# Side-chain swaps in a minibinder against a peptidase C39-like domain

A loop tyrosine, with a leucine beside it and two more tyrosines close by in sequence, marked the site studied on the peptidase C39-like domain-containing protein from Lactiplantibacillus.

Target sequence: MIRMSRWWWRILVGGLLVSGVVYPAQAAVTTYPITGIQVVQPRVYQTNSQNGVGYHLTVVRHQRAQLRVNLHLKYHQHTQWTRTEQADIYRNGHYQRFYYVHNGRQQSGWIAANQLKPASTASVQLRVPLIDQLPELPTGCEMTATTMMLQYAGVNINKEQFASHVPRSSNPNTGFVGDPASAYGIGLYIYPQGLLPTIRHYLPSAVDLSGVGLQRLKAQLAKRHPVVAWVQGLDGFASHTVTLTGYTTATIRYNNPWRGQSGQMDNQAFETMWQLNGRRALSY

Starting 85-residue minibinder: SKEREELLRLLEERKREMERLFEEKRKELERKGDEEGLKRLDFLEKGMYYAFSQLKKMIEEGELKDAEEFIRKVTMDIKRMLRQI

Here is the predicted structure of the unmutated complex.
């Protein structure tokens, strides 16, 4: 009697039991259509999901993916993820964007993009060239500030070359009113819409940011793009243009083309001066 | 247009205000015998008239919705420069 039951236990090693046994179902491995697998420019993300998961991904035949959970985002609420790849995976009736991410501690996986958000940066400082508008452009703060942004972006141009490409106009939304090289020391203005066509020759992605909020300008700086901003009251000027180069939680940092000086002011001081000059700004 | 005519009248009024301020500064510098200040004032006065000619051109030929803002900004800058003499 006992010897017969040990023989049946050996059969159990094969994953089968006699009488009353439920075979573990050999579930078909679920696979999903996958497309658009590509390497992307690295970007840092934070977890944006309390109970989300990440996956180990295996590409199988016919452009299909097997997903196996390997990350539980509840344990990664403070983790910084570096995204290096992306793909689109068909699930639940539609394609979802997924990012391949890693954390520098040997953890990696594919996470749905809607479960991530760009990492918030508490402070930023960009190494933007500092250019003095004097002596050549006594009233050319806009041209000089824009040149600092262009040089940071890798454009080989100086302030006089840039200024020579900007049209003159009686309308500051189409060109420079007056002469930025005026010997009289009183120039007039150009606004973002008047500059953007010339900037776009060098940086096609240049964009008008006039009327946005301060957080939107800080988001540009966090993307490592300088911002050209119009203010009133800095150095006593009714209208002046600076190149924003960084921020902290409480401050904005800038390059001032007037005498080629860098500076810093608190958020509220900047917002006041910026508001007084129509909240005009541009970036790329 | 009526709006354009009002802006040109405002511009002329501000120009006359600046002319009065320049005359007051000129008298001050003359009383002090400040010859370098008088040369700087003469140079700034040329800049003032140039700026008002450009504002007039903008109002006559250009878009009007920001014209009052431009007049205010130019007069602020002129006053700032005048105080520095």
């Amino acid at each position: 009697m006992i010897r017969m039951s040990r023989w049946w236990w050996r059969i159990l090693v094969g994953g089968l039991l006699v009488s009353g046994v439920v075979y573990p179902a050999q579930a078909a491995v679920t696979t999903y259509p996958i497309t658009g697998i590509q390497v992307v420019q690295p970007r840092v993300y934070q977890t944006n999901s309390q109970n989300g998961v990440g996956y180990h991904l295996t590409v199988v035949r016919h452009q299909r993916a097997q997903l196996r959970v390997n990350l539980h985002l509840k344990y990664h609420q403070h983790t910084q993820w570096t995204r290096t790849e992306q793909a689109d995976i068909y699930r639940n009736g539609h394609y979802q964007r997924f990012y391949y991410v890693h954390n520098g501690r040997q953890q990696s996986g594919w996470i749905a993009a809607n479960q991530l958000k760009p990492a918030s940066t508490a402070s930023v400082q960009l190494r933007v060239p500092l250019i003095d508008q004097l002596p050549e452009l006594p009233t050319g703060c806009e041209m000089t500030a824009t040149t600092m942004m262009l040089q940071y972006a890798g454009v080989n141009i100086n302030k006089e070359q840039f200024a020579s490409h900007v049209p003159r106009s009686s309308n500051p939304n189409t060109g420079f009113v007056g002469d930025p090289a005026s010997a009289y020391g009183i120039g007039l203005y150009i606004y973002p819409q008047g500059l953007l066509p010339t900037i776009r020759h060098y940086l096609p992605s240049a964009v008008d940011l006039s009327g946005v909020g301060l957080q939107r300008l800080k988001a540009q700086l966090a993307k490592r793009h300088p911002v050209v901003a119009w203010v009133q009251g800095l150095d006593g000027f009714a209208s002046h243009t600076v190149t924003l180069t960084g921020y902290t939680t409480a401050t904005i940092r800038y390059n001032n083309p007037w005498r080629g000086q860098s500076g810093q002011m608190d958020n509220q001081a900047f917002e006041t001066m910026w508001q007084l000059n129509g909240r005009r700004a541009l970036s790329y | 247009s009526k709006e354009r005519e009002e802006l040109l009248r405002l511009l002329e009024e501000r120009k006359r205000e600046m002319e009065r301020l320049f005359e007051e500064k000129r008298k001050e510098l003359e009383r002090k015998g400040d010859e370098e200040g008088l040369k700087r004032l003469d140079f700034l006065e040329k800049g003032m008239y140039y700026a008002f000619s450009q504002l007039k051109k903008m109002i006559e030929e250009g878009e009007l919705k920001d014209a009052e803002e431009f007049i205010r900004k130019v007069t602020m800058d002129i006053k700032r420069m005048l105080r520095q003499i």

Nothing was measured: the structures were computed, and every binding outcome was inferred from them. Each design was built on the running best, initially the starting sequence, and its swaps were kept only where stated. Below, residues numbered above 85 belong to the target and the rest to the binder.

## D77->F

Binder D77, in helix 3, lay against target A238 and hydrogen-bonded to its backbone. Set against the running best, the D77->F variant had far inferior predicted binding. No reliable pose emerged. A bulky ring unable to accept that hydrogen bond probably fitted poorly so near the target backbone.

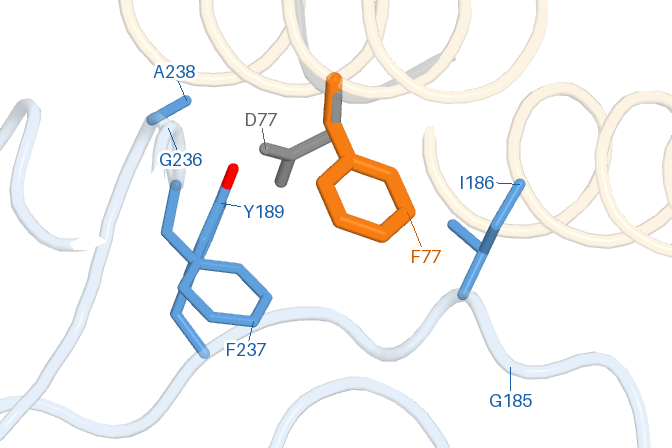
D77->F laid onto the earlier pose near target Y189 and A238, with the old side chain gray, the new one orange and target residues blue. The close-ups each come from a single predicted structure, whose polar contacts are dashed; the text follows the consensus of the predictions, so the two can differ.

## Q54->Y

In helix 2, Q54 rested on target L188. The Q54->Y variant was expected to bind less tightly than the running best. It could not be placed with confidence, so crowding by the larger ring remained only a possible explanation.

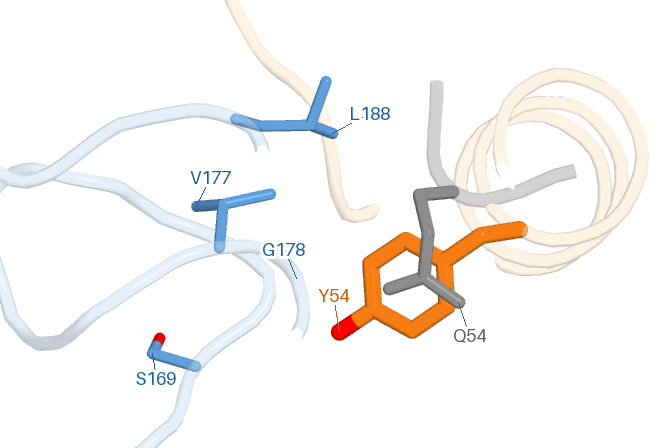
Q54->Y beside target V177, G178 and L188.

## E63->R/E69->F/K73->E

Loop residue E63 grazed target N171 and N173, and E69 in helix 3 grazed Y191, L276 and R280. K73 contacted Y189, A238 and S239 and hydrogen-bonded to N277, close to the like-charged R280. Once E63->R/E69->F/K73->E was in the sequence, predicted affinity was far lower. No dependable pose remained. Losing the lysine's contacts may have outweighed any relief of repulsion, although no swap was tested alone.

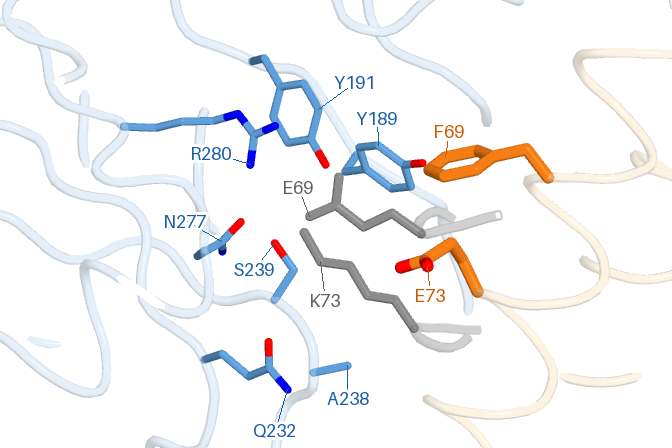
K73->E and E69->F near target Y189, Y191, N277 and R280.

## M48->F/Y50->I/F70->L

In helix 2, M48 brushed target I186, and Y50 skimmed the loop around Y184. In helix 3, F70 lay on P172, Y189 and Y191. Introduced together, M48->F/Y50->I/F70->L produced a large gain in predicted binding, and this design became the running best.

I50 settled on Y184, F48 stayed marginal, and L70 kept P172 and Y189. Elsewhere, binder M58 reached S170, while D66 met P172 and hydrogen-bonded to N173. The smaller side chains may have let the helices seat better, but this design alone could not assign credit.

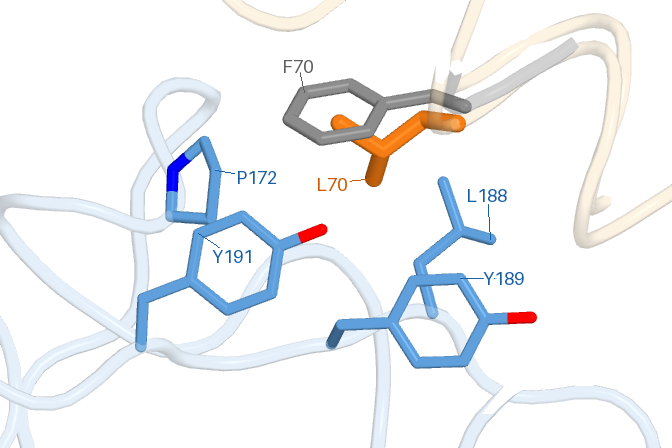
F70->L among target P172, L188, Y189 and Y191.

## L70->F

L70 touched target P172 and Y189. Compared with the running best, the L70->F variant was computed to be far inferior. The ring retained only Y189, while D66 left P172 and E69 lost a hydrogen bond to Y191. In this background phenylalanine apparently displaced its neighbours, suggesting that leucine had contributed to the preceding gain.

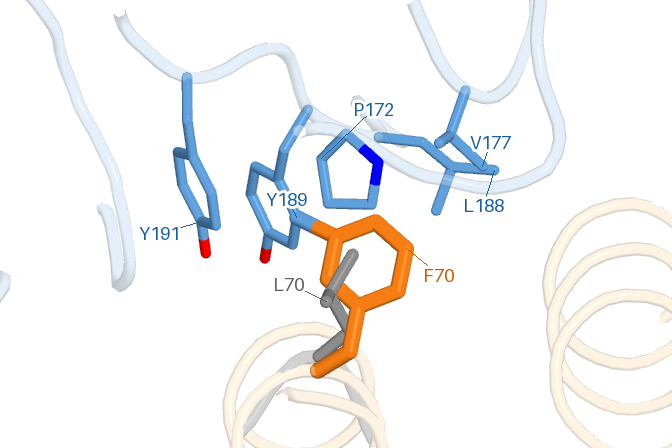
L70->F beside target P172, Y189 and Y191.

## E63->H

E63 now lay against target S170 and N171, hydrogen-bonding to the latter. The E63->H variant was predicted to bind more tightly than the running best, and replaced it. Histidine kept both contacts and bonded to S170 instead, perhaps because a largely neutral, polar ring suited this uncharged stretch. Hydrogen bonds from E69 and K73 to Y191 and from R72 to Q232 disappeared, however, so the contacts explained the gain only partly.

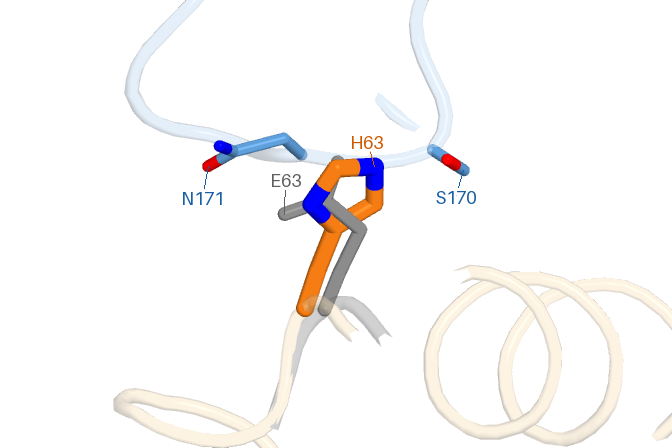
E63->H beside target S170 and N171.

## K46->Y

K46, in helix 2, leaned on target Y184. With K46->Y in place, modelled affinity was far lower. Tyrosine still met Y184, and K73 regained its bond to Y191, leaving the loss unexplained by the contacts.

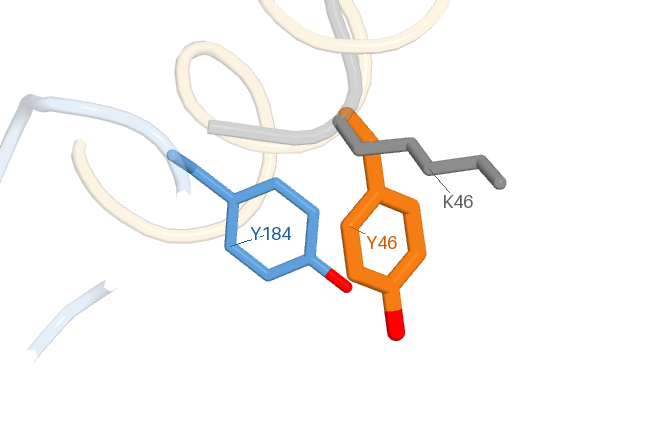
K46->Y next to target Y184.

## K46->M

The same lysine on target Y184 was next replaced by methionine. In the running best, K46->M produced a loss in predicted binding. The Y184 contact persisted, and Q54 gained one with L188. Since both replacements removed a positive charge, lysine may have offered an electrostatic benefit beyond its packing.

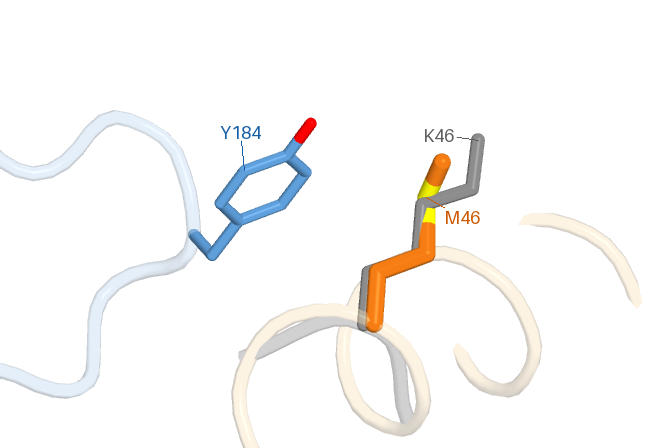
K46->M next to target Y184.

## L70->F with H63 present

L70 now contacted target P172, Y189 and Y191. Set against the running best, this L70->F variant showed superior predicted binding and was carried forward. The ring kept those partners and added V177 and L188. Binder Q54 reached L188, M58 reached V177 and E69 bonded to Y191 again, although L55 left L188 and D66 left Y191.

Only position 63 distinguished this design from the earlier L70->F variant. Histidine there plausibly altered how the binder sat, allowing the larger ring into the hydrophobic patch.

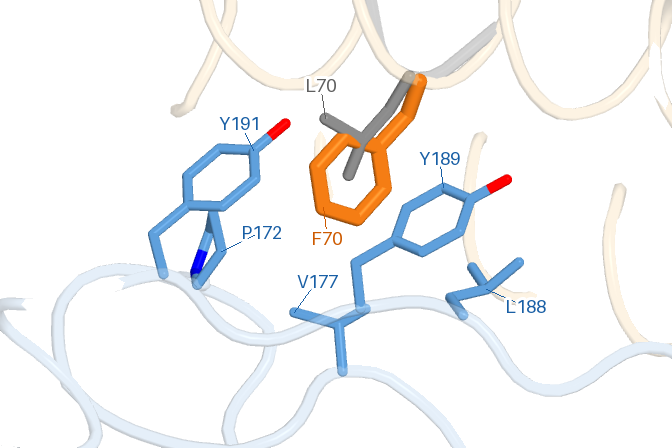
L70->F among target P172, V177, L188, Y189 and Y191.

## F48->S/R72->K/I78->T

F48 grazed target I186, while in helix 3, I78 pressed on I186 and R72 hydrogen-bonded to Q232. The F48->S/R72->K/I78->T variant was expected to bind far less tightly than the running best. S48 and T78 scarcely reached I186, M81 lost it, and K72 had no lasting partner. Thinner hydrophobic cover on I186, the missing arginine bond, or both could have been responsible.

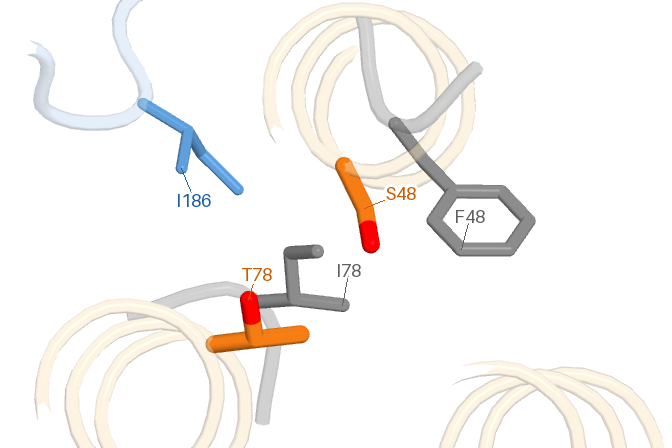
I78->T and F48->S around target I186.

## I50->Y

I50 rested on target Y184. Once I50->Y was in the sequence, predicted affinity was essentially unchanged, and isoleucine was retained. Tyrosine instead met G178 and hydrogen-bonded to the D179 backbone, while Q54 also reached G178. The new contacts seemingly offset the lost one.

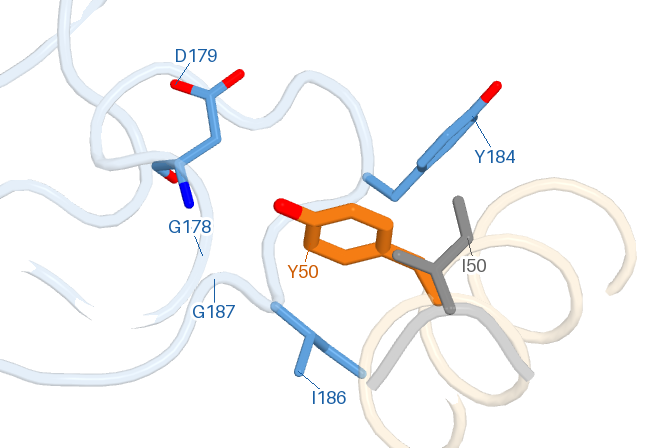
I50->Y near target G178, D179 and Y184.

## Q54->S

Q54 lay against target L188. Introduced into the running best, Q54->S produced a loss in computed binding. Serine hardly reached the leucine. Together with the earlier tyrosine result, this suggested a need for a side chain with reach but little bulk.

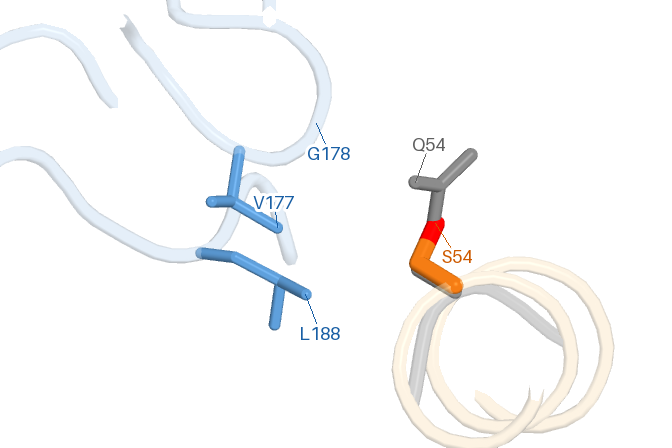
Q54->S near target V177, G178 and L188.

## H63->E/F70->N/M76->Y

H63 engaged target S170 and N171, F70 occupied the hydrophobic patch, and M76 in helix 3 touched Q232 and A238. Against the running best, predicted binding of the H63->E/F70->N/M76->Y variant was far inferior. Its placement was uncertain. Polar asparagine was probably a poor match for the patch, though the other swaps may have shared the cost.

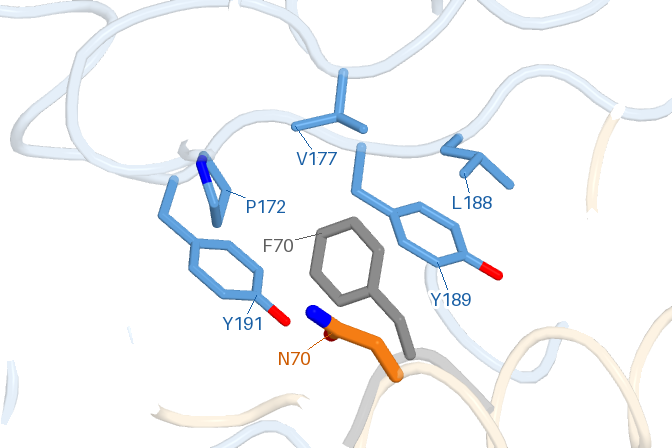
F70->N laid onto the earlier pose among target P172, V177, L188, Y189 and Y191.

## F48->M

F48 made only glancing contact with target I186. The F48->M variant was expected to bind about as well as the running best, which kept phenylalanine. Methionine was equally peripheral, suggesting that the choice between these hydrophobic residues mattered little.

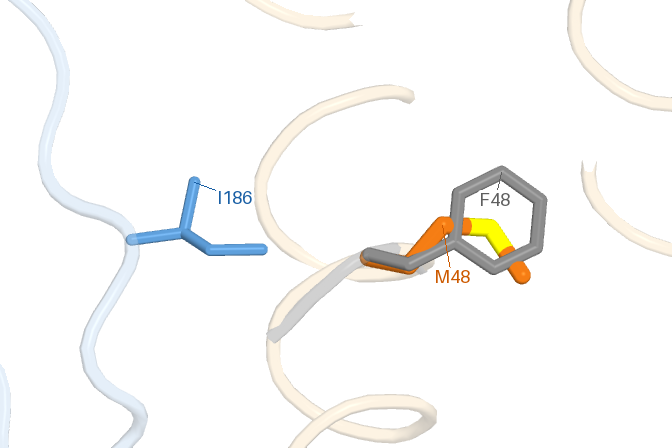
F48->M near target I186.

## G47->Q/E61->D/R80->K

In helix 2, G47 skimmed target Y184 and I186, and E61 hydrogen-bonded to S170. R80, in helix 3, lay along G236 and F237 and bonded to the G236 backbone. With G47->Q/E61->D/R80->K in place, predicted affinity was far lower. No trustworthy pose was obtained. Although charge was conserved, the shorter side chains may have missed their partners, or glutamine may have crowded the space left by glycine.

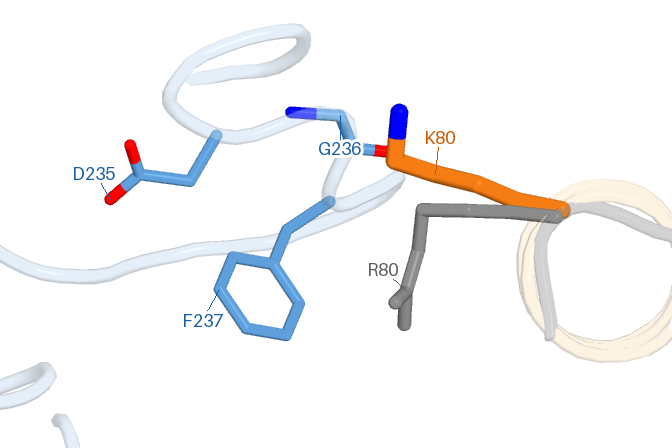
R80->K laid onto the earlier pose beside target D235, G236 and F237.

## Q54->V/E61->L/H63->R

Q54 touched target L188, while E61 and H63 both hydrogen-bonded to S170. Brought into the running best, Q54->V/E61->L/H63->R produced a large loss in predicted binding. The binder adopted a different pose, with V54 on P138, T139, F237 and W258, L61 on W258 and R259, and R63 on L134. Losing the S170 bonds may have released the original arrangement, but the swaps were not separated.

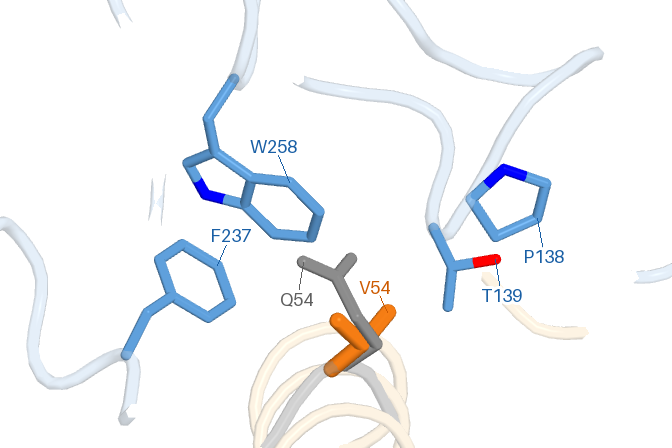
Q54->V, with the old binder laid onto the new pose, near target P138, T139, F237 and W258.

## M76->R

M76 spanned target Q232 and A238. Set against the running best, the M76->R variant was far inferior in modelled binding. Arginine kept only A238; D66 also left P172, F70 left L188, and E69 lost its bond to Y191. Another positive charge among binder R72, K73 and R80 may have shifted helix 3.

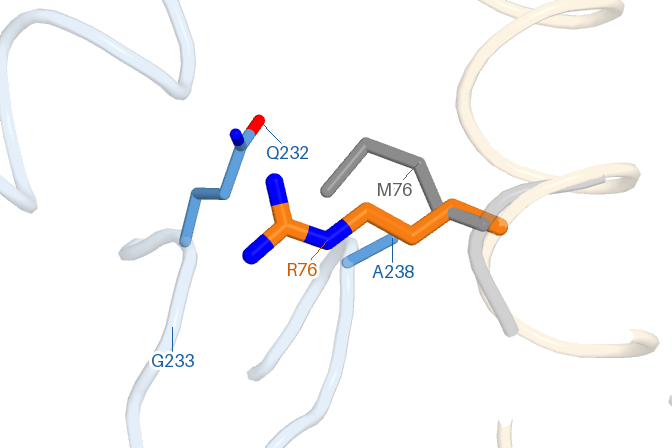
M76->R beside target Q232, G233 and A238.

## M48->F/Y50->I/E63->H and the preferences of the site

The best design overall arose from L70->F with H63 present. Because this restored the original F70, it differed from the start only by M48->F/Y50->I/E63->H. It was predicted to bind far better than the start, through a confidently modelled interface.

Final sequence: SKEREELLRLLEERKREMERLFEEKRKELERKGDEEGLKRLDFLEKGFYIAFSQLKKMIEEGHLKDAEEFIRKVTMDIKRMLRQI

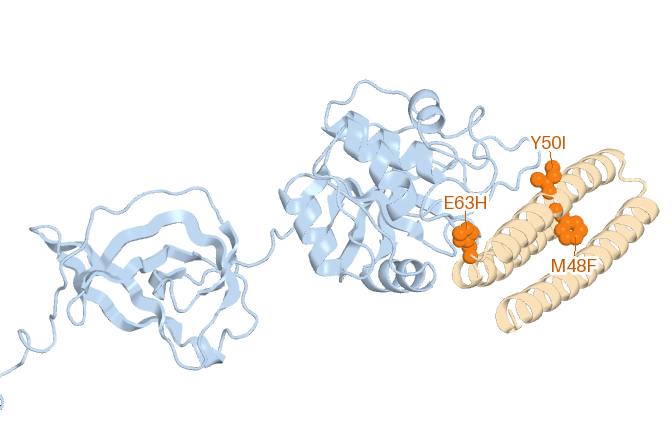
The final complex, with the target pale blue, the binder pale orange and side chains differing from the start as orange spheres.

The predictions favored an interface carried largely by binder helix 3. Position 70 needed a hydrophobic side chain against target P172 and Y189: phenylalanine when H63 was present, leucine with E63. Single swaps also supported aspartate at 77 for the A238 backbone and methionine at 76 across Q232 and A238. Beyond that helix, they supported histidine at 63 beside S170, glutamine at 54 against L188 and lysine at 46 on Y184.

Combined swaps argued less directly for keeping the hydrogen bonds of binder E61, R72, K73 and R80, and a hydrophobic I78 on target I186. Position 48 accepted methionine or phenylalanine, and position 50 isoleucine or tyrosine. The predictions disfavored the aromatic replacements tried at 46, 54 and 77, uncharged methionine at 46, a short side chain at 54 and arginine at 76.